How can a small protein grip a site that combines an exposed strand edge, whose backbone needs hydrogen-bond partners, with the greasy side chains of neighboring helices? That is the problem posed by this target, a bacterial serine peptidase of the prolyl oligopeptidase family.

Target sequence: MNHEATTDRIGAVGFCYGGGVVNHLAVRLPNLGAGVPFYGSAPPLEGVPAIQAPLMIQYAALDERVNAGWPAYKEALDAAGKNYTMHMYEGANHGFHNDTTPRFDEEAAKLAQDRTIAFFNEHLRG

Starting 65-residue minibinder: SNDVPPIEIKGPNSVILVRLGRPPLDIELEKNSAIVDGVRYEFDPERPTESDIEFVIERIRELQQ

The two are predicted to dock like this:
């Protein structure tokens, strides 16, 4: 029986309330493989130094209430030297990924999905 | 396969857990939408509850076994 080098790292992507959950997972689970929060509330900022996972943080440009939390979250991530990127989707509303609502934005959703898949392929291999 | 399987980011999903070469695990949390006059709306997120965070953490730990 052959042993092969494998990775079984876990990525998390979440949307809206679930985006906030992903931010909390990043703080709570130092072994999380990668995180992709969509328009989620920031985690408790005093917990940001515990984050080890790379993050790709997705925001909808028209989502003013959620986006208001980004400057402080960014400052905490930068101060702690964390590995993150952020994408702002111009013209998109909160929930733009969800094709069951009037806020669905097909172009933004496709781009965000492609970026999410590429990000996980990059970071979950070890 | 060493690639992420296709994930569908187009339904009322709350969290999706992903592993290379494995089926994704979709976790639906009830607080991310409501129906008004037959139309579904995504809400601005509330702060996640401790029980919801712990529920997802437990799912992750099960996948790691």

Every structure and outcome here is computed, and nothing is measured. Each step mutates the template, meaning the best design so far. Residues belong to the binder unless marked as the target's.

## Step 1: Loop, strand and helix

Loop residue Asn13 touches target Phe15, strand residue Val18 meets target Phe120, and helical Thr49 hydrogen-bonds through its backbone to target Tyr17. What follows from aspartate in place of Asn13, alanine in place of Val18 and leucine in place of Thr49?

Prediction: The design ranks better and becomes the template. Asp13 and Leu49 both lie against target Tyr17, Ala18 keeps valine's contacts, and Asp44 loses its salt bridge to target Arg65. Better coverage of the tyrosine ring may help, but no mutation is tested alone.

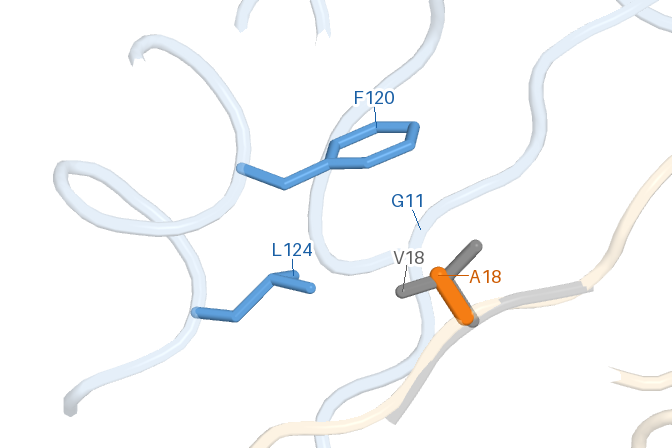
Alanine (new, orange) in place of Val18 (old, gray), with target Gly11, Phe120 and Leu124 (blue). Only one of the repeated predictions is pictured each time, with dashes for its possible hydrogen bonds; the description keeps to bonds found in a majority of the models.

## Step 2: Around target Tyr17

Strand residue Val15 nestles against target Gly18, Val21 and Val22, while Leu29 and Leu49 touch target Tyr17. What about arginine in place of Val15, methionine in place of Leu29 and lysine in place of Leu49?

Prediction: This ranks far worse and is dropped. The binder cannot be placed reliably, so its new contacts are unknown. Forcing a long, charged arginine into a tight nonpolar spot is one plausible cause.

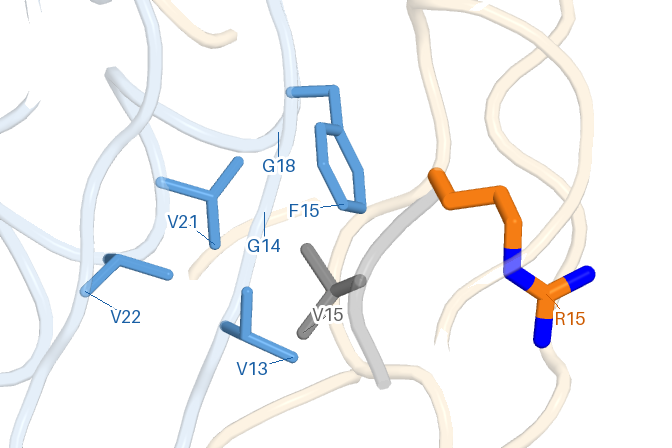
Arginine in place of Val15, with target Gly18, Val21 and Val22.

## Step 3: A loop proline

Pro12 only grazes target Phe15, Cys16, His97 and Asn98. Does tyrosine in place of Pro12 make a difference?

Prediction: The rank hardly moves, and the template stays. Tyr12 rests against target Asn98, apparently with little net benefit.

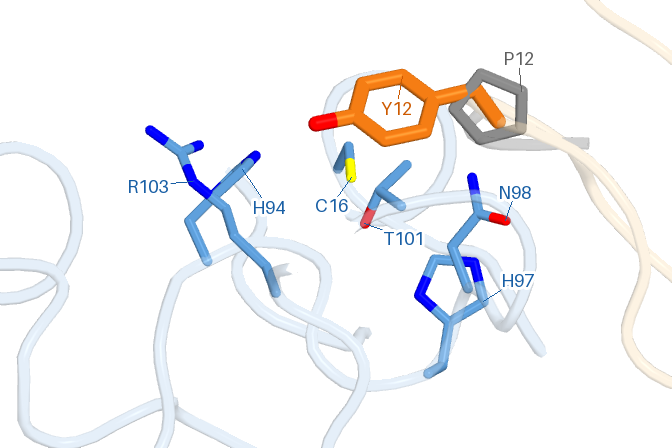
Tyrosine in place of Pro12, with target Cys16, His97 and Asn98.

## Step 4: Small nonpolar side chains

Loop residue Ile9 touches target Phe15 and His97, Ala18 meets target Phe120, and helical Asp52 hydrogen-bonds to target Tyr17. How do valine in place of Ile9, valine in place of Ala18 and alanine in place of Asp52 fare?

Prediction: Together they are predicted to stabilize the complex, and all are kept. Both valines retain their predecessors' contacts. Ala52 gives up the hydrogen bond, but the Leu49 backbone now bonds to target Tyr17, and Val56 reaches target Val21. Removing a charge may let the helix settle, though the credit cannot be divided.

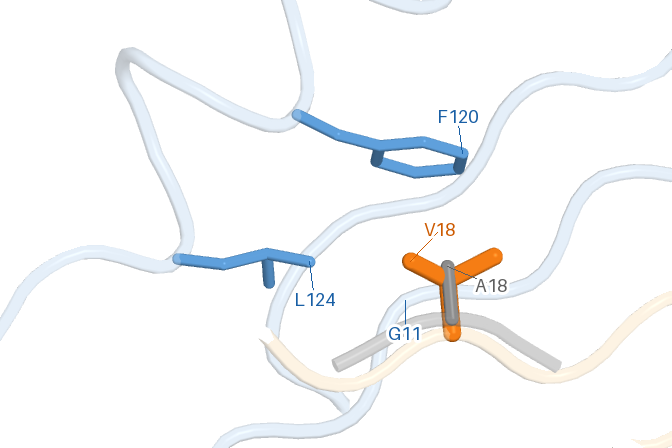
Valine in place of Ala18, with target Gly11, Phe120 and Leu124.

## Step 5: Rearranging charges

Loop residue Arg19 touches target Ile10. On the helix, Glu50 forms a salt bridge with target Arg28, and Ile57 meets target Leu25, Arg28 and Leu29. What comes of proline in place of Arg19, leucine in place of Glu50 and lysine in place of Ile57?

Prediction: The variant ranks about level and is not adopted. Pro19 and Leu50 merely brush the target, so the salt bridge seems dispensable. Lys57 still reaches both leucines, probably with its hydrocarbon stem.

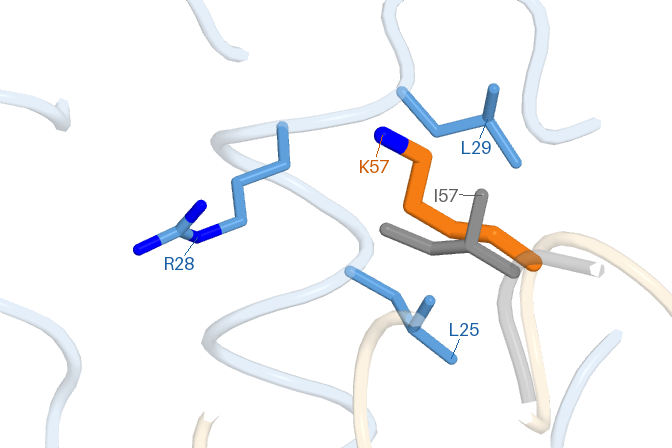
Lysine in place of Ile57, with target Leu25, Arg28 and Leu29.

## Step 6: Tail and helix face

Val4, in the N-terminal tail, touches target Ile117, Phe120 and Asn121. Helical Ile53 meets target His24 and Arg28, and Ile60 meets target Ile10, Leu25 and Leu29. What happens with asparagine in place of Val4, leucine in place of Ile53 and phenylalanine in place of Ile60?

Prediction: Modelled stability is little changed, so the template stands. Asn4 hydrogen-bonds to target Asn121, Leu53 shifts toward target Val21, and Phe60 trades target Leu25 for target Asn31 and Leu32. Gains and losses may cancel.

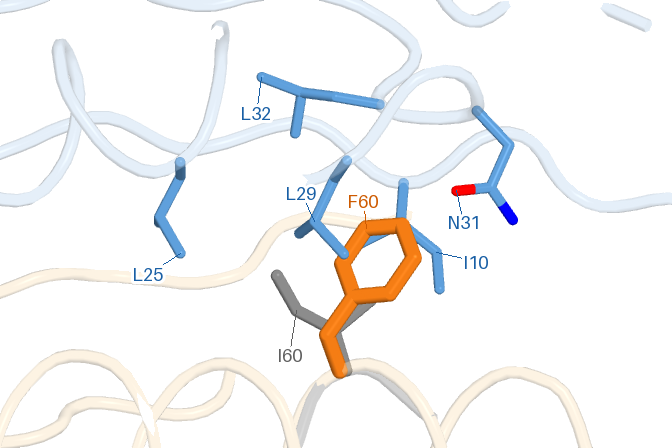
Phenylalanine in place of Ile60, with target Ile10, Leu25, Leu29, Asn31 and Leu32.

## Step 7: Both ends and the strand

Val4 hydrogen-bonds through its backbone to target Asn121, Ser14 pairs with the backbone of target Phe15, and Gln64 touches target Ile10 from the helix end. What of leucine in place of Val4, phenylalanine in place of Ser14 and threonine in place of Gln64?

Prediction: They rank about the same and are left behind. Leu4 holds only target Phe120, while Phe14 and Thr64 preserve the earlier contacts. The new ring finds no partner, which may explain why it adds nothing evident.

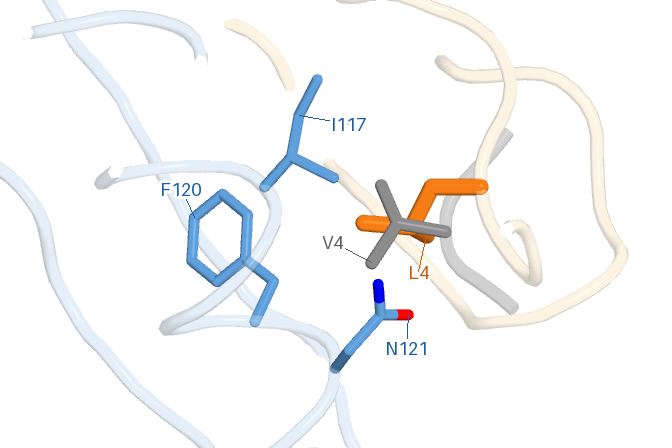
Leucine in place of Val4, with target Ile117, Phe120 and Asn121.

## Step 8: A strand hydroxyl

Ser14 bonds backbone to backbone with target Phe15. How does alanine in place of Ser14 compare?

Prediction: It is essentially a tie, and serine stays. Ala14 makes the same bond, suggesting that the hydroxyl contributes little.

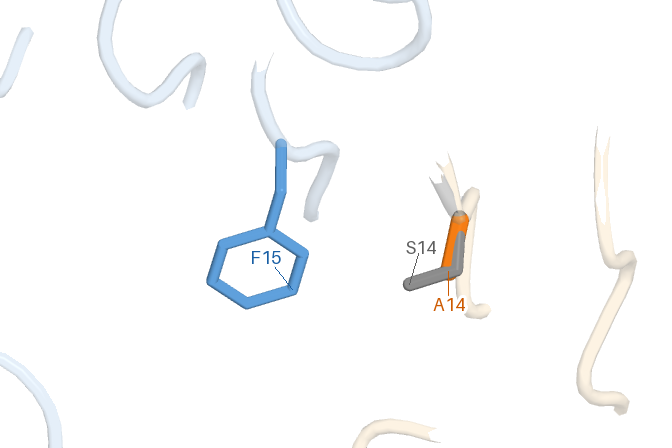
Alanine in place of Ser14, with target Phe15.

## Step 9: The loop before the strand

Val9 lies against target Phe15 and His97. What does proline in place of Val9 do?

Prediction: This single mutation is predicted to stabilize the complex and joins the template. Pro9 keeps both partners, while nearby Ile7 gains packing against target Phe15 and Gln113 and leaves target Phe120. Proline restricts the backbone and may hold the loop in a shape that fits.

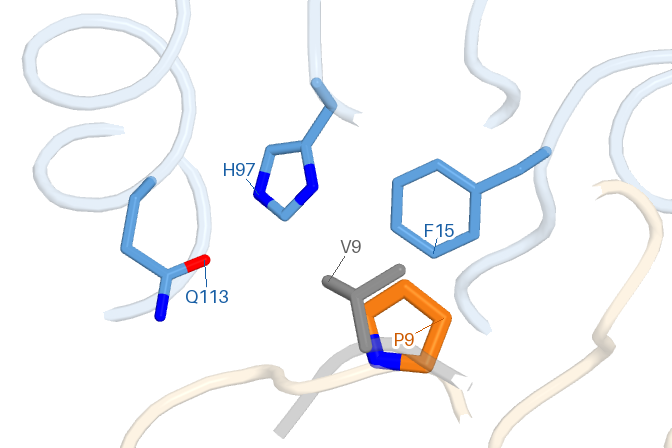
Proline in place of Val9, with target Phe15, His97 and Gln113.

## Step 10: Larger rings

Val18 touches target Phe120 and Leu124, loop residue Leu20 meets target Leu124 and Arg125, and Ile57 covers target Leu25, Arg28 and Leu29. What results from tryptophan in place of Val18, isoleucine in place of Leu20 and tyrosine in place of Ile57?

Prediction: The rank is similar, and none is kept. Trp18 retains target Leu124, Ile20 moves to target Thr7, and Tyr57 stays on target Leu25 and Leu29. There appears to be room for rings, without any reward.

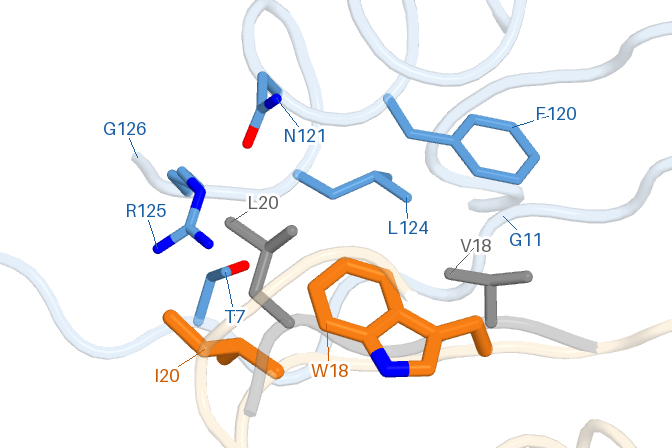
Tryptophan in place of Val18 and isoleucine in place of Leu20, with target Thr7, Phe120, Leu124 and Arg125.

## Step 11: Branching and charge

Strand residue Ile16 pairs with and leans on target Val13, Leu20 meets target Leu124 and Arg125, and loop residue Glu46 has no lasting partner. What about valine in place of Ile16, isoleucine in place of Leu20 and arginine in place of Glu46?

Prediction: No clear change emerges, and the template remains. Val16 loses side-chain packing but keeps the backbone bond, which may matter more. Ile20 retains leucine's partners, and Arg46 stays unengaged.

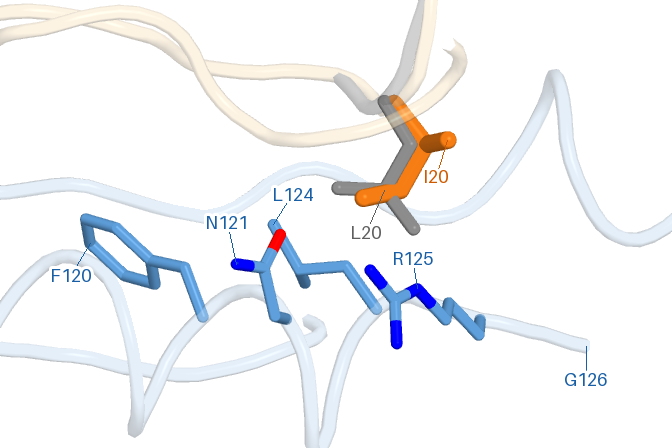
Isoleucine in place of Leu20, with target Leu124 and Arg125.

## Step 12: Across the interface

Loop residue Ile7 touches target Val13, Phe15 and Gln113, strand residue Leu17 covers target Ala12, and Ile53 meets target His24 and Arg28. How do tyrosine in place of Ile7, arginine in place of Leu17 and histidine in place of Ile53 fare?

Prediction: They are predicted to destabilize the complex greatly and are discarded. Tyr7 gains a hydrogen bond to target Thr116, His53 touches target Val21 and His24, and Arg17 leaves target Ala12 for target Ile10. A charge at this nonpolar strand position is a likely cost, though the other mutations may contribute.

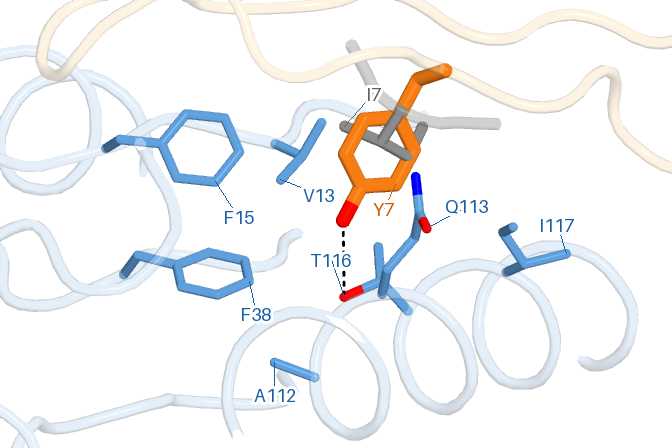
Tyrosine in place of Ile7, with target Val13, Phe15, Gln113 and Thr116.

## Step 13: Redistributing bulk

Tail residue Asp3 skims target Asn121, Leu17 covers target Ala12, and Ile60 meets target Ile10, Leu25 and Leu29. What follows from glutamate in place of Asp3, glycine in place of Leu17 and tryptophan in place of Ile60?

Prediction: The design ranks far worse, so the template stays. Glu3 finds no steady partner, Gly17 scarcely reaches the target, and Trp60 now touches target Ala12. Glycine removes packing and may loosen the strand. Both this step and the previous one point to Leu17, but neither isolates it.

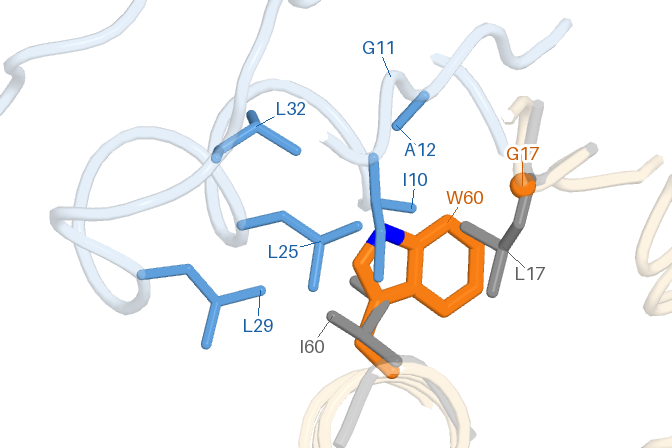
Tryptophan in place of Ile60 and glycine in place of Leu17, with target Ile10, Ala12, Leu25 and Leu29.

## Step 14: Polar positions

Ser14 pairs with target Phe15, Arg19 touches target Ile10, and Glu50 bridges to target Arg28. What happens with tyrosine in place of Ser14, valine in place of Arg19 and aspartate in place of Glu50?

Prediction: This combination ranks worse and is set aside. Tyr14 keeps the backbone bond, Val19 adds target Asp8, and Asp50 loses the salt bridge, a loss tolerated in step 5. Ile7 and Pro9 both slip off target Phe15, which may matter, but the cause is unclear.

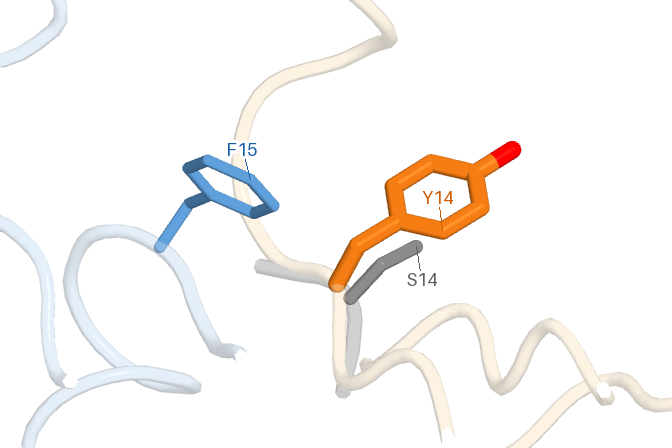
Tyrosine in place of Ser14, with target Phe15.

## Step 15: Along the strand

Ser14, Ile16 and Val18 pair with target Phe15, Val13 and Gly11, respectively. What comes of proline in place of Ser14, valine in place of Ile16 and alanine in place of Val18?

Prediction: The variant ranks alongside the template without replacing it. Pro14 adds packing against target Phe15, and Ala18 loses target Leu124. The backbone pairing survives throughout, probably explaining the tolerance.

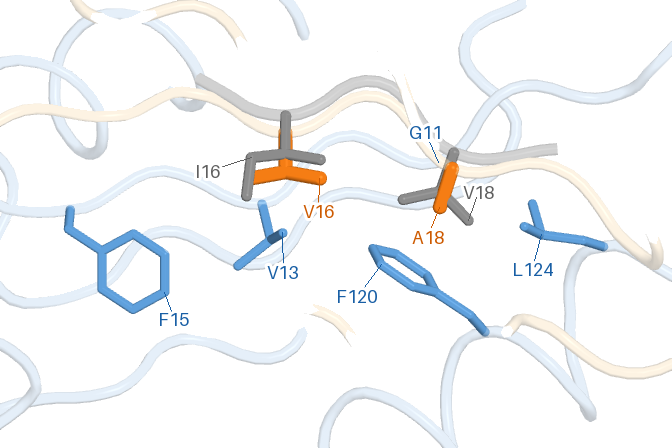
Alanine in place of Val18 and valine in place of Ile16, with target Gly11, Val13, Phe120 and Leu124.

## Step 16: Acid to amide

Glu50 pairs its charge with target Arg28. Does asparagine in place of Glu50 matter?

Prediction: Computed stability barely shifts, and glutamate stays. Asn50 only grazes the arginine, so the salt bridge seems worth little, perhaps because water competes for both charges.

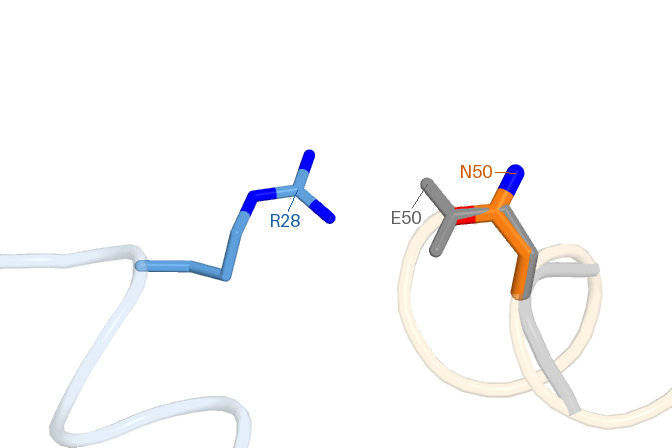
Asparagine in place of Glu50, with target Arg28.

## Step 17: A ring on the strand

Val18 bonds to target Gly11 and touches target Phe120 and Leu124. How does tyrosine in place of Val18 compare?

Prediction: It ranks about equal and is not kept. Tyr18 preserves the backbone bond and exchanges target Leu124 for target Val13, apparently an even trade.

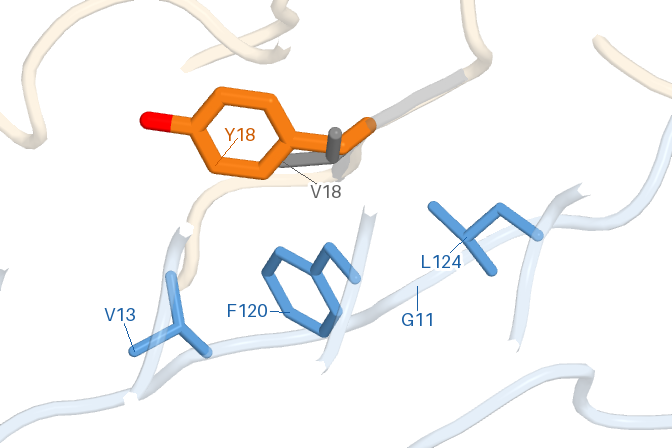
Tyrosine in place of Val18, with target Gly11, Val13, Phe120 and Leu124.

## What does this target want?

The best design is the template from step 9, which ranks far better than the start. It carries Pro9, Asp13, Leu49 and Ala52, with Val18 restored.

Final sequence: SNDVPPIEPKGPDSVILVRLGRPPLDIELEKNSAIVDGVRYEFDPERPLESAIEFVIERIRELQQ

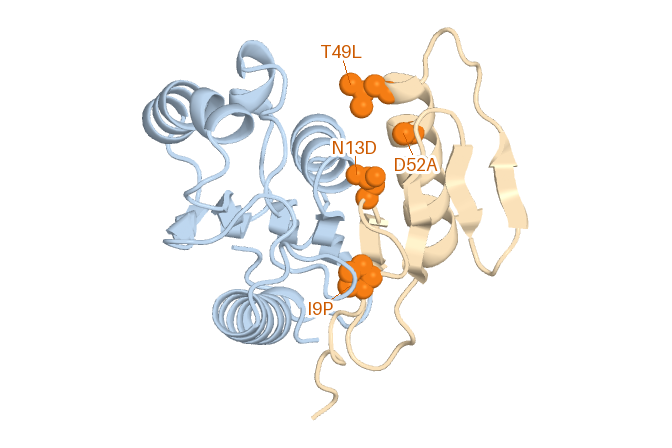
The final complex, with the target pale blue, the binder pale orange and side chains that differ from the start as orange spheres.

The predictions favor a strand whose positions 14, 16 and 18 pair with the backbone of target Phe15, Val13 and Gly11. Those side chains can vary, whereas the intervening Val15 and Leu17 appear to need nonpolar bulk. In the preceding loop, the favored arrangement has Ile7 and a rigid Pro9 against target Phe15.

They also favor Asp13 and Leu49 around target Tyr17, with a small, uncharged Ala52 nearby, although these are tested only in combinations. A largely nonpolar helix face at positions 53, 56, 57 and 60 covers target Ile10, His24, Leu25 and Leu29. The salt bridge to target Arg28 looks optional, and extra aromatic rings bring no predicted gain. The changes to avoid, judging from combined mutations, are arginine at position 15 or 17 and glycine at position 17.